Interviewer: The target is a TIGR01244 family protein from Pseudomonadota: MKITKLTPNISVGGQMTEPNLAEAAAAGFRSIINNRPDGEAADQPRSQELAAAAERLGLRYWHIPIVSGQLSEEQVEAFREAMSGAEKPALAFCRSGTRSATLWALAASDRLSPNEILQTVAEAGYDLESLRPQLEAKSGKHSSET

The starting minibinder is: QQQQEEAEDAIDQMAAIVALLEQSTPEEQQQANYYFYYYYRRYRRYFTPRQRRIARRLRRRHRRLRRRLRRR

Predicted complex (target, then binder):
């Protein structure tokens, strides 16, 4: 199981298996967010099967798939809402963790500065400096806007 | 193998840049465009056929956006 902590409330990682979900539950995770669309790899566990395993383990489960190349503001907002409803700590995953880390970074832009966000993901091994222009744009809209 | 994982990450970063380019000031767009080309040029030789198809679509979207935003 390849996961890294971003904050006390969320970790990110690559594809999970059912044994990995059992390990996550034993480690104290309470919620799972699957950011990977079904069918990206032939040997990929199906989201429905992982959801059933999560339920058996007492884990909350969200499937917010991000097709590679098709990230949208709607998915960032869905991720933000899932984190609002999630029991913590949460584990978000995709193929490598990068889509999940990207979603977290964009969702966190309403609460954290670009420097804080980029340092957080860098310490977890994700170089997301390319997002700085977008994080700055979202930070500028943060204050009294709608 | 390391390059393959980095190529996957590059595709995801290129996608994020394209998805959010319109929200940026012209200066921020210029910096984002630099990163888009950086990832493509650095990692394109490691793309799988599937990743190459995704990258082609992203480059077309990126080009269309750049042309539209430049005209504003």
């Amino acid at each position: 199981m390849k996961i890294t902590k971003l904050t006390p409330n969320i970790s990110v990682g690559g594809q999970m298996t059912e044994p990995n979900l059992a390990e996550a539950a034993a480690a104290g995770f309470r919620s799972i967010i699957n950011n990977r669309p079904d069918g990206e790899a032939a040997d990929q566990p199906r989201s429905q099967e992982l959801a059933a395993a999560a339920e058996r383990l007492g884990l909350r489960y969200w499937h917010i798939p991000i097709v590679s190349g098709q990230l949208s503001e709607e998915q960032v907002e869905a991720f933000r809402e899932a984190m609002s409803g999630a029991e913590k700590p949460a584990l978000a995953f995709c193929r490598s963790g990068t889509r999940s880390a990207t979603l977290w970074a964009l969702a966190a832009s309403d609460r954290l500065s670009p420097n804080e966000i980029l340092q957080t993901v860098a310490e977890a091994g994700y170089d997301l400096e390319s997002l700085r222009p977008q994080l700055e744009a979202k930070s500028g809209k943060h204050s009294s806007e709608t | 193998q390391q390059q393959q994982e980095e190529a996957e990450d590059a595709i995801d970063q290129m996608a994020a840049i394209v998805a959010l380019l319109e929200q940026s000031t012209p200066e921020e767009q210029q910096q984002a465009n630099y990163y888009f080309y950086y990832y493509y040029r650095r990692y394109r030789r490691y793309f799988t056929p599937r990743q190459r198809r995704i990258a082609r679509r992203l480059r077309r979207r990126h080009r269309r956006l750049r042309r539209r935003l430049r005209r504003r």

Designer: Every structure and binding outcome here is computed, not measured.

Interviewer: Is the first trial, S24L/E28Q, good or bad for binding?

Designer: Good, by prediction. Binder Ser24, in a loop, only grazes the target, whereas Leu24 rests against target Pro133 and Gln134. On binder helix 2, Gln28 loosens the contact with Pro133 but removes a negative charge near target Glu136. Better packing, less repulsion or both may explain the gain. This variant becomes the parent sequence.

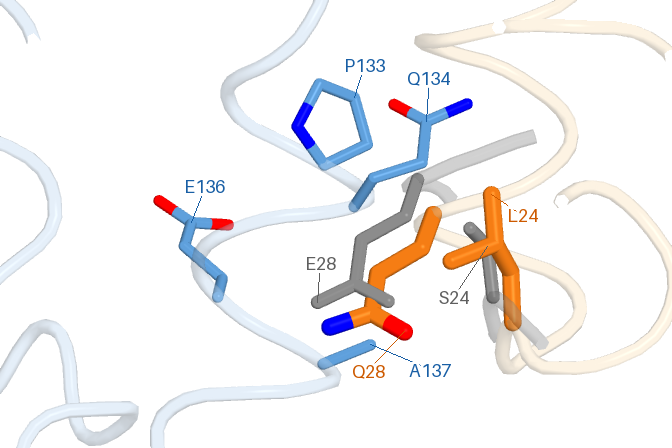
S24L/E28Q, with old side chains gray, new ones orange, and target Pro133, Gln134, Glu136 and Ala137 blue. The close-ups each come from a single predicted structure, whose polar contacts are dashed; the text goes by what most predictions agree on, which may be fewer bonds.

Interviewer: Is Q13E/I17Y/L58Q a poorer binder than the parent sequence?

Designer: Yes, it is predicted to be far poorer, with no reliable placement on the target. In the parent sequence, Gln13 on helix 1 hydrogen-bonds to target Thr102 and Ser130, Ile17 brushes target Ser130 and Gln134, and Leu58 on helix 3 meets target Gly69. Burying a charge or adding bulk could be costly, but the mutations cannot be judged separately.

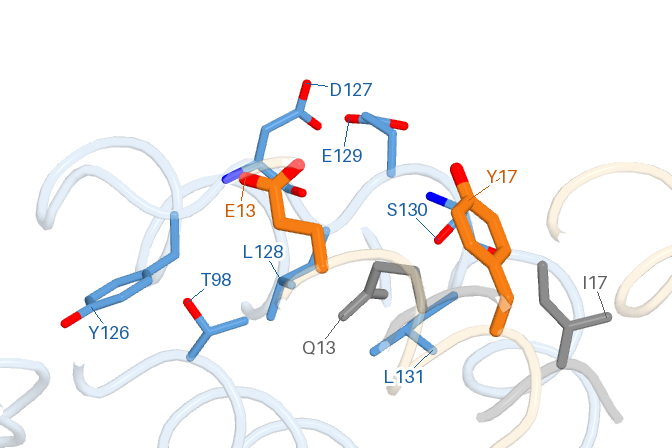
Q13E/I17Y, overlaid on the parent's pose, near target Thr98 and Tyr126 through Leu131.

Interviewer: What would you anticipate from L24F/Y35K?

Designer: A steep decline in predicted binding. No convincing complex forms. The mutations replace binder Leu24, which lies against target Pro133 and Gln134, and binder Tyr35 on helix 2, which covers target Ser130. A rigid ring may fit the first site poorly, or a flexible, charged lysine the second.

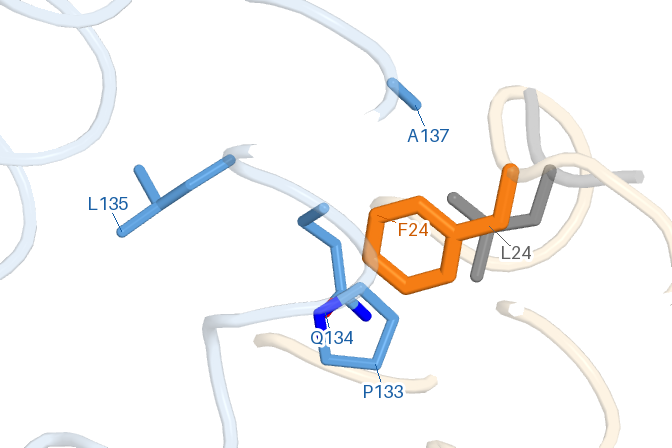
L24F, overlaid on the parent's pose, beside target Pro133, Gln134, Leu135 and Ala137.

Interviewer: Is L24K/Y35F predicted to bind more strongly?

Designer: No, it appears to bind far more weakly, again without a dependable pose. Lysine brings charge to the binder's contact with target Pro133, while phenylalanine keeps the ring at binder position 35 but lacks the hydroxyl. Either could be responsible.

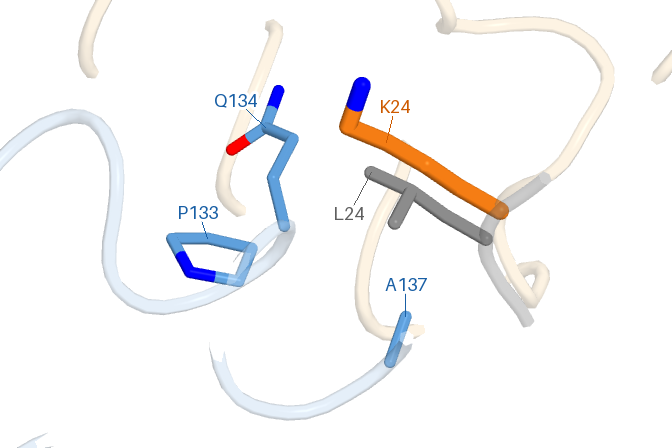
L24K, overlaid on the parent's pose, beside target Pro133, Gln134 and Ala137.

Interviewer: Summarise the binding consequence of E8Q/A19L.

Designer: Predicted binding is essentially unaltered. Binder position 8 trades its salt bridge with target Arg95 for a hydrogen bond to target Ser68. Binder Leu19 reaches beyond target Leu71 to Ser72 and Glu73, and the backbone of binder Ile17 gains a hydrogen bond to target Gln134. However, binder Leu20 and Gln23 lose packing against target Leu106 and Glu73, respectively. Gains and losses may cancel, and the parent sequence stays.

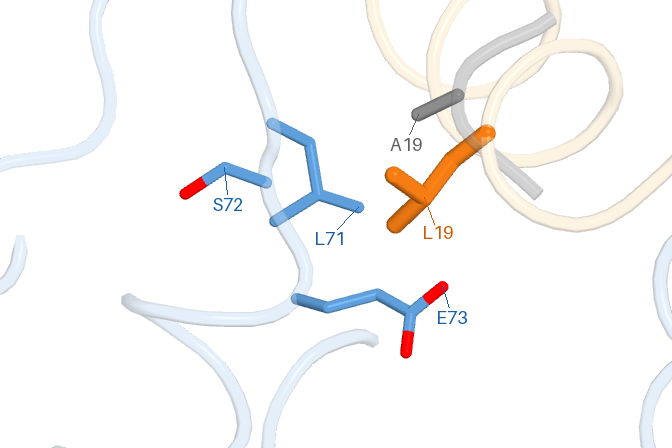
A19L beside target Leu71, Ser72 and Glu73.

Interviewer: Evaluate D9H/A15G: better binder, worse binder, or equivalent?

Designer: A far better binder, as modelled. Binder His9 stays against target Thr98 but hydrogen-bonds to the backbone of target Asp127 instead. Binder Gly15 lacks the methyl group that met target Gly69. Elsewhere, binder Glu8 gains a salt bridge to target Arg99, binder Asp12 hydrogen-bonds to the Gly69 backbone, and binder Gln13 meets target Leu131. Helix 1 may be seating more closely, though neither mutation is isolated. Both enter the parent sequence.

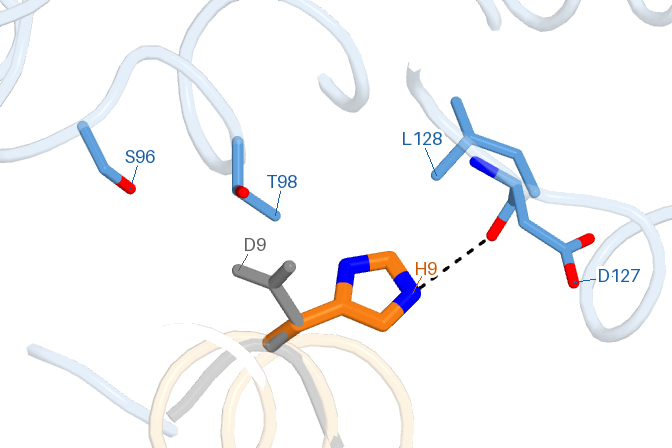
D9H among target Ser96, Thr98, Asp127 and Leu128.

Interviewer: Good or bad for binding: E8A/L20D/L58V?

Designer: Very bad, in the prediction, which cannot place the binder reliably. Alanine cannot make binder Glu8's salt bridges to target Arg95 and Arg99. Binder Asp20 would put a negative charge beside target Leu106 and Glu73, probably suiting neither, and valine shortens the side chain reaching target Gly69.

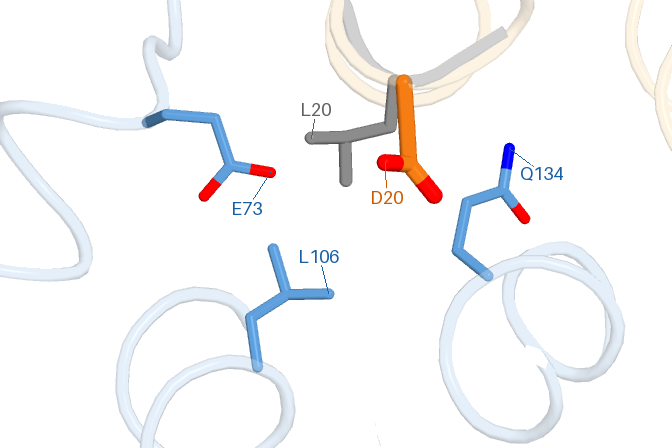
L20D, overlaid on the parent's pose, near target Glu73, Leu106 and Gln134.

Interviewer: Does D12K/Y35N/L58T bind more poorly than the parent sequence?

Designer: Yes, far more poorly by prediction, with no settled pose. Binder Asp12 pairs with target Arg99 and hydrogen-bonds to target Ser68 and Gly69, so lysine plausibly turns attraction into repulsion. The other mutations put smaller, polar groups where the binder leans on target Glu129, Ser130 and Gly69, and may share the blame.

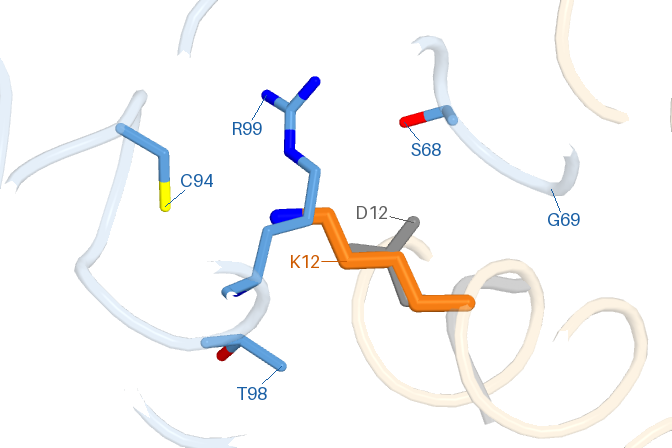
D12K, overlaid on the parent's pose, near target Ser68, Gly69, Thr98 and Arg99.

Interviewer: What outcome would you expect from L20I/Q23K?

Designer: A large decline in modelled binding. Binder Leu20 touches target Glu73, Leu106 and Gln134, but isoleucine, which branches nearer the backbone, keeps only Gln134. Binder Gln13 also loses target Leu131. At binder position 23, a hydrogen bond to Glu73 becomes a salt bridge, which apparently does not repay the lost packing.

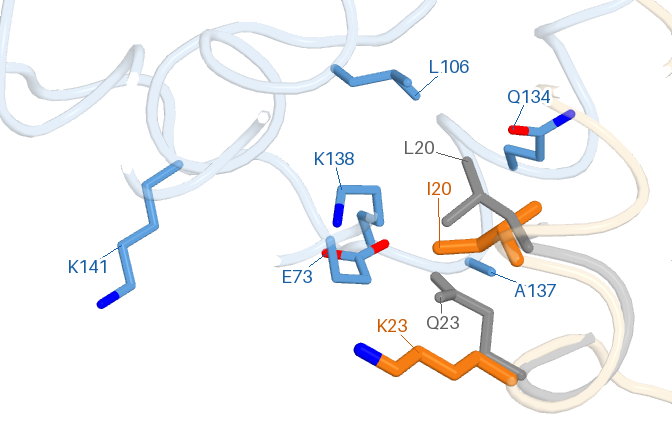
L20I/Q23K near target Glu73, Leu106, Gln134 and Lys138.

Interviewer: Is E5N/A32L/R61Q predicted to strengthen binding?

Designer: No, it appears to weaken it greatly, leaving the pose uncertain. In the parent sequence, Glu5 only skims target Arg95, Ala32 skims target Pro133 and Gln134, and Arg61 makes no lasting contact. Leucine may be too large there, but these contacts do not really explain the result.

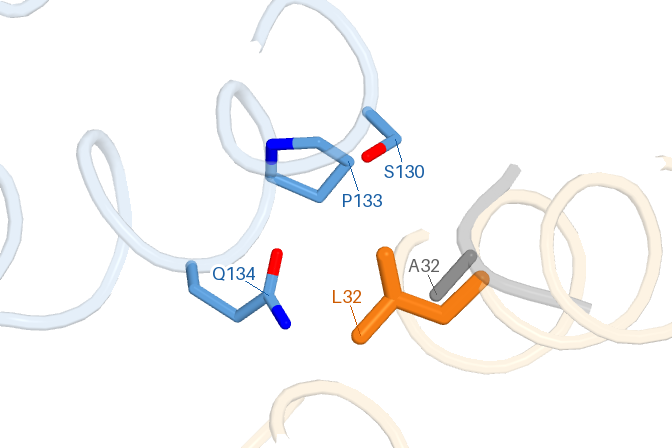
A32L beside target Ser130, Pro133 and Gln134.

Interviewer: Sum up what E8L/Q28W does to binding.

Designer: Predicted binding is sharply reduced. Binder Leu8 still touches target Arg95, but the salt bridges to it and to Arg99 disappear, as does binder Gln13's contact with target Leu131. Binder Trp28 adds packing against target Pro133 and Glu136, and binder Gln23 against target Glu73. The lost charge pairing may outweigh that added surface.

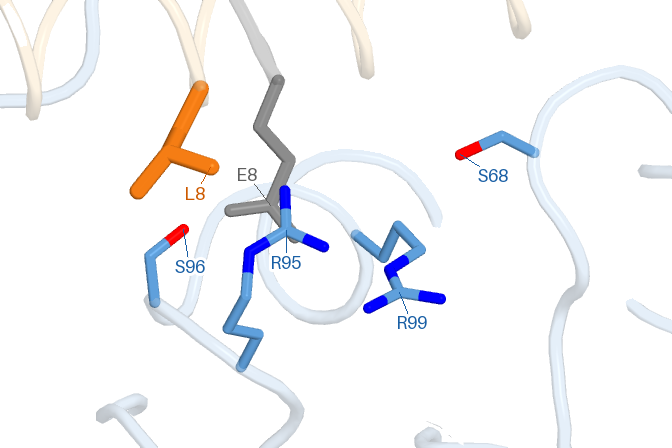
E8L near target Ser68, Arg95, Ser96 and Arg99.

Interviewer: Is A32Y/L58M better, worse, or equivalent?

Designer: Far worse, as computed, with no credible docking. Binder Ala32 sits just within reach of target Pro133 and Gln134, so tyrosine may crowd them, as leucine might have. Methionine also alters the binder's contact with target Gly69, leaving the cause open.

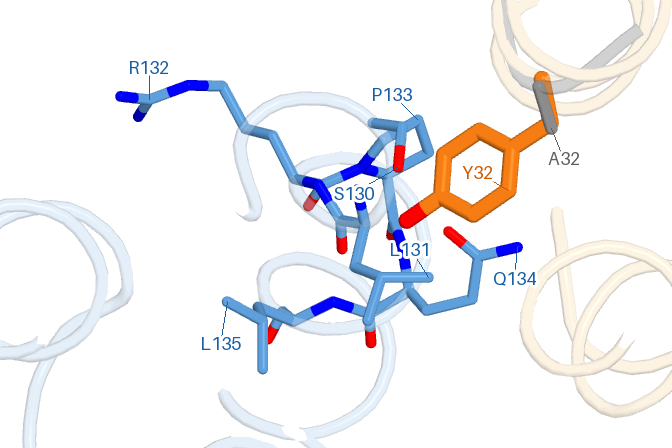
A32Y, overlaid on the parent's pose, beside target Ser130 through Leu135.

Interviewer: Is H9D/Q13L/L20Y good or bad for binding?

Designer: Good, according to the prediction. Binder Tyr20 keeps target Leu106 and Gln134, reaches target Leu71, and hydrogen-bonds to target Glu73, which binder Gln23 releases. A ring tipped with a hydroxyl seems suited to this mixed surface. Binder Leu13 gives up hydrogen bonds to target Thr102 and Ser130 but offers target Leu131 a nonpolar partner. Binder Asp9 hydrogen-bonds to target Ser96 and Thr98 in place of Asp127, and binder Tyr39 gains a hydrogen bond to Ser130. The mutations share the credit and pass into the parent sequence.

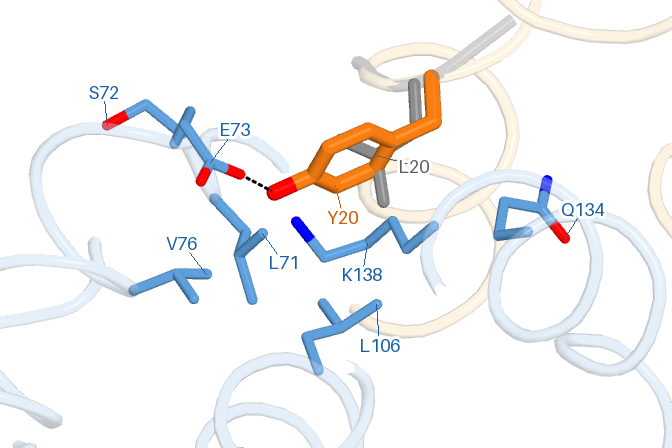
L20Y among target Leu71, Glu73, Val76, Leu106 and Gln134.

Interviewer: Is A16F/Y35T/L58E a poorer binder than that parent sequence?

Designer: Yes, it is predicted to be much poorer and finds no trustworthy pose. Binder Ala16 already touches target Leu131, so phenylalanine may not fit. Threonine also removes the ring lying over target Glu129 and Ser130, and glutamate brings charge toward target Gly69.

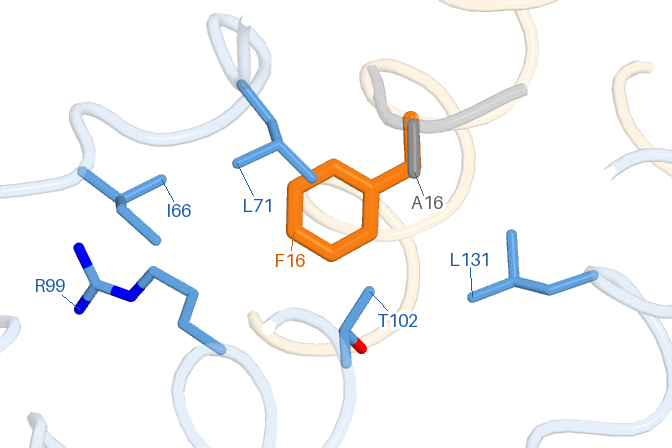
A16F among target Ile66, Leu71, Arg99, Thr102 and Leu131.

Interviewer: What would you anticipate with E8R/D12L?

Designer: A large drop in computed binding. Binder Arg8 faces the like charge of target Arg95. Binder Leu12 contacts target Ser68, Thr98, Arg99 and Thr102, but cannot make aspartate's hydrogen bonds. Both positions lose their salt bridges, which suggests this patch needs acidic partners. Binder Ala16 and Leu24 also slip from target Leu131 and Gln134, respectively.

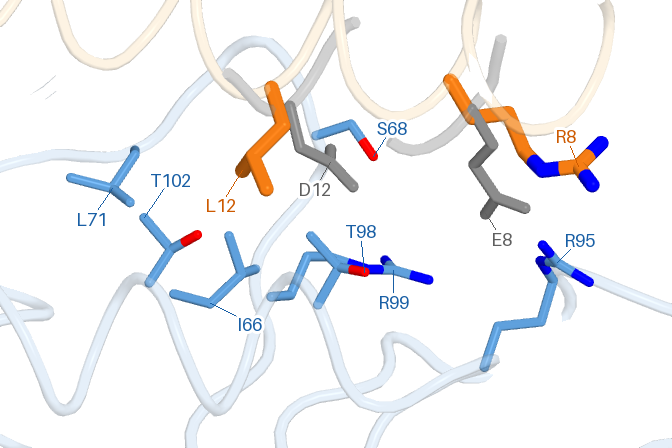
E8R/D12L near target Ser68, Arg95, Thr98, Arg99 and Thr102.

Interviewer: Is Y20Q/Y39S expected to bind more strongly?

Designer: No, it is predicted to bind much more weakly. Binder Gln20 retains target Gln134 and the hydrogen bond to target Glu73, but loses target Leu71 and Leu106. Binder Ser39 falls short of target Ser130, and binder Ala16 leaves target Leu131, although binder Tyr35 gains target Pro133. The remaining polar contact seemingly cannot make up for the missing rings.

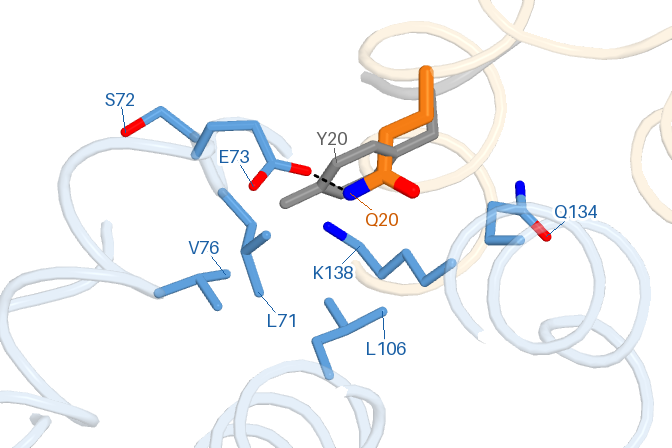
Y20Q near target Leu71, Glu73, Leu106 and Gln134.

Interviewer: Summarise the consequence of Y20I/Q23K.

Designer: Greatly reduced binding is predicted. Binder Ile20 keeps only target Gln134, losing target Leu71, Leu106 and the hydrogen bond to Glu73. Binder Lys23 forms a salt bridge with Glu73, but as in the earlier trial with this pairing, that does not appear to compensate.

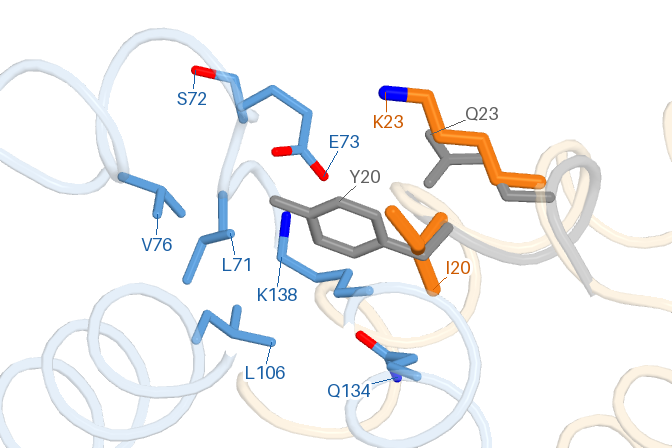
Y20I/Q23K near target Leu71, Glu73, Leu106 and Gln134.

Interviewer: Which design ranks best overall?

Designer: The one from the H9D/Q13L/L20Y trial. It differs from the start by Q13L/A15G/L20Y/S24L/E28Q and is predicted to bind far better, with a confidently modelled interface: QQQQEEAEDAIDLMGAIVAYLEQLTPEQQQQANYYFYYYYRRYRRYFTPRQRRIARRLRRRHRRLRRRLRRR

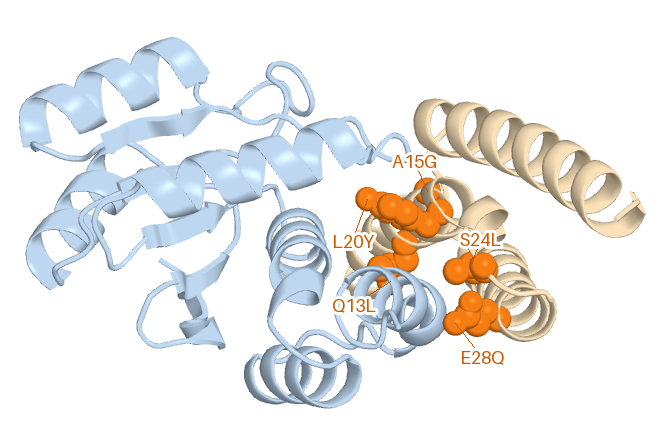
The final complex, with the target pale blue, the binder pale orange, and side chains that differ from the start as orange spheres.

Interviewer: What does this target want from a binder?

Designer: The mutations come in groups, so preferences at single positions are inferences. On binder helix 1, the predictions favor acidic Glu8 and Asp12 facing target Arg95 and Arg99, and a hydrogen-bonding residue, aspartate or histidine, at 9. They favor Leu13 and a small Ala16 against target Leu131, glycine at 15 beside target Gly69, and Tyr20 spanning target Leu71, Leu106 and Gln134 while hydrogen-bonding to Glu73.

Beyond that helix, they favor binder Leu24 and a neutral Gln28 by target Pro133, binder Tyr35 and Tyr39 over target Ser130, and binder Leu58 against target Gly69. In the binder, they argue against positive or hydrophobic replacements at 8 and 12, bulk at 16 or 32, losing the helix 2 tyrosines, and any residue at 20 that cannot reach the target's hydrophobic patch around Leu106.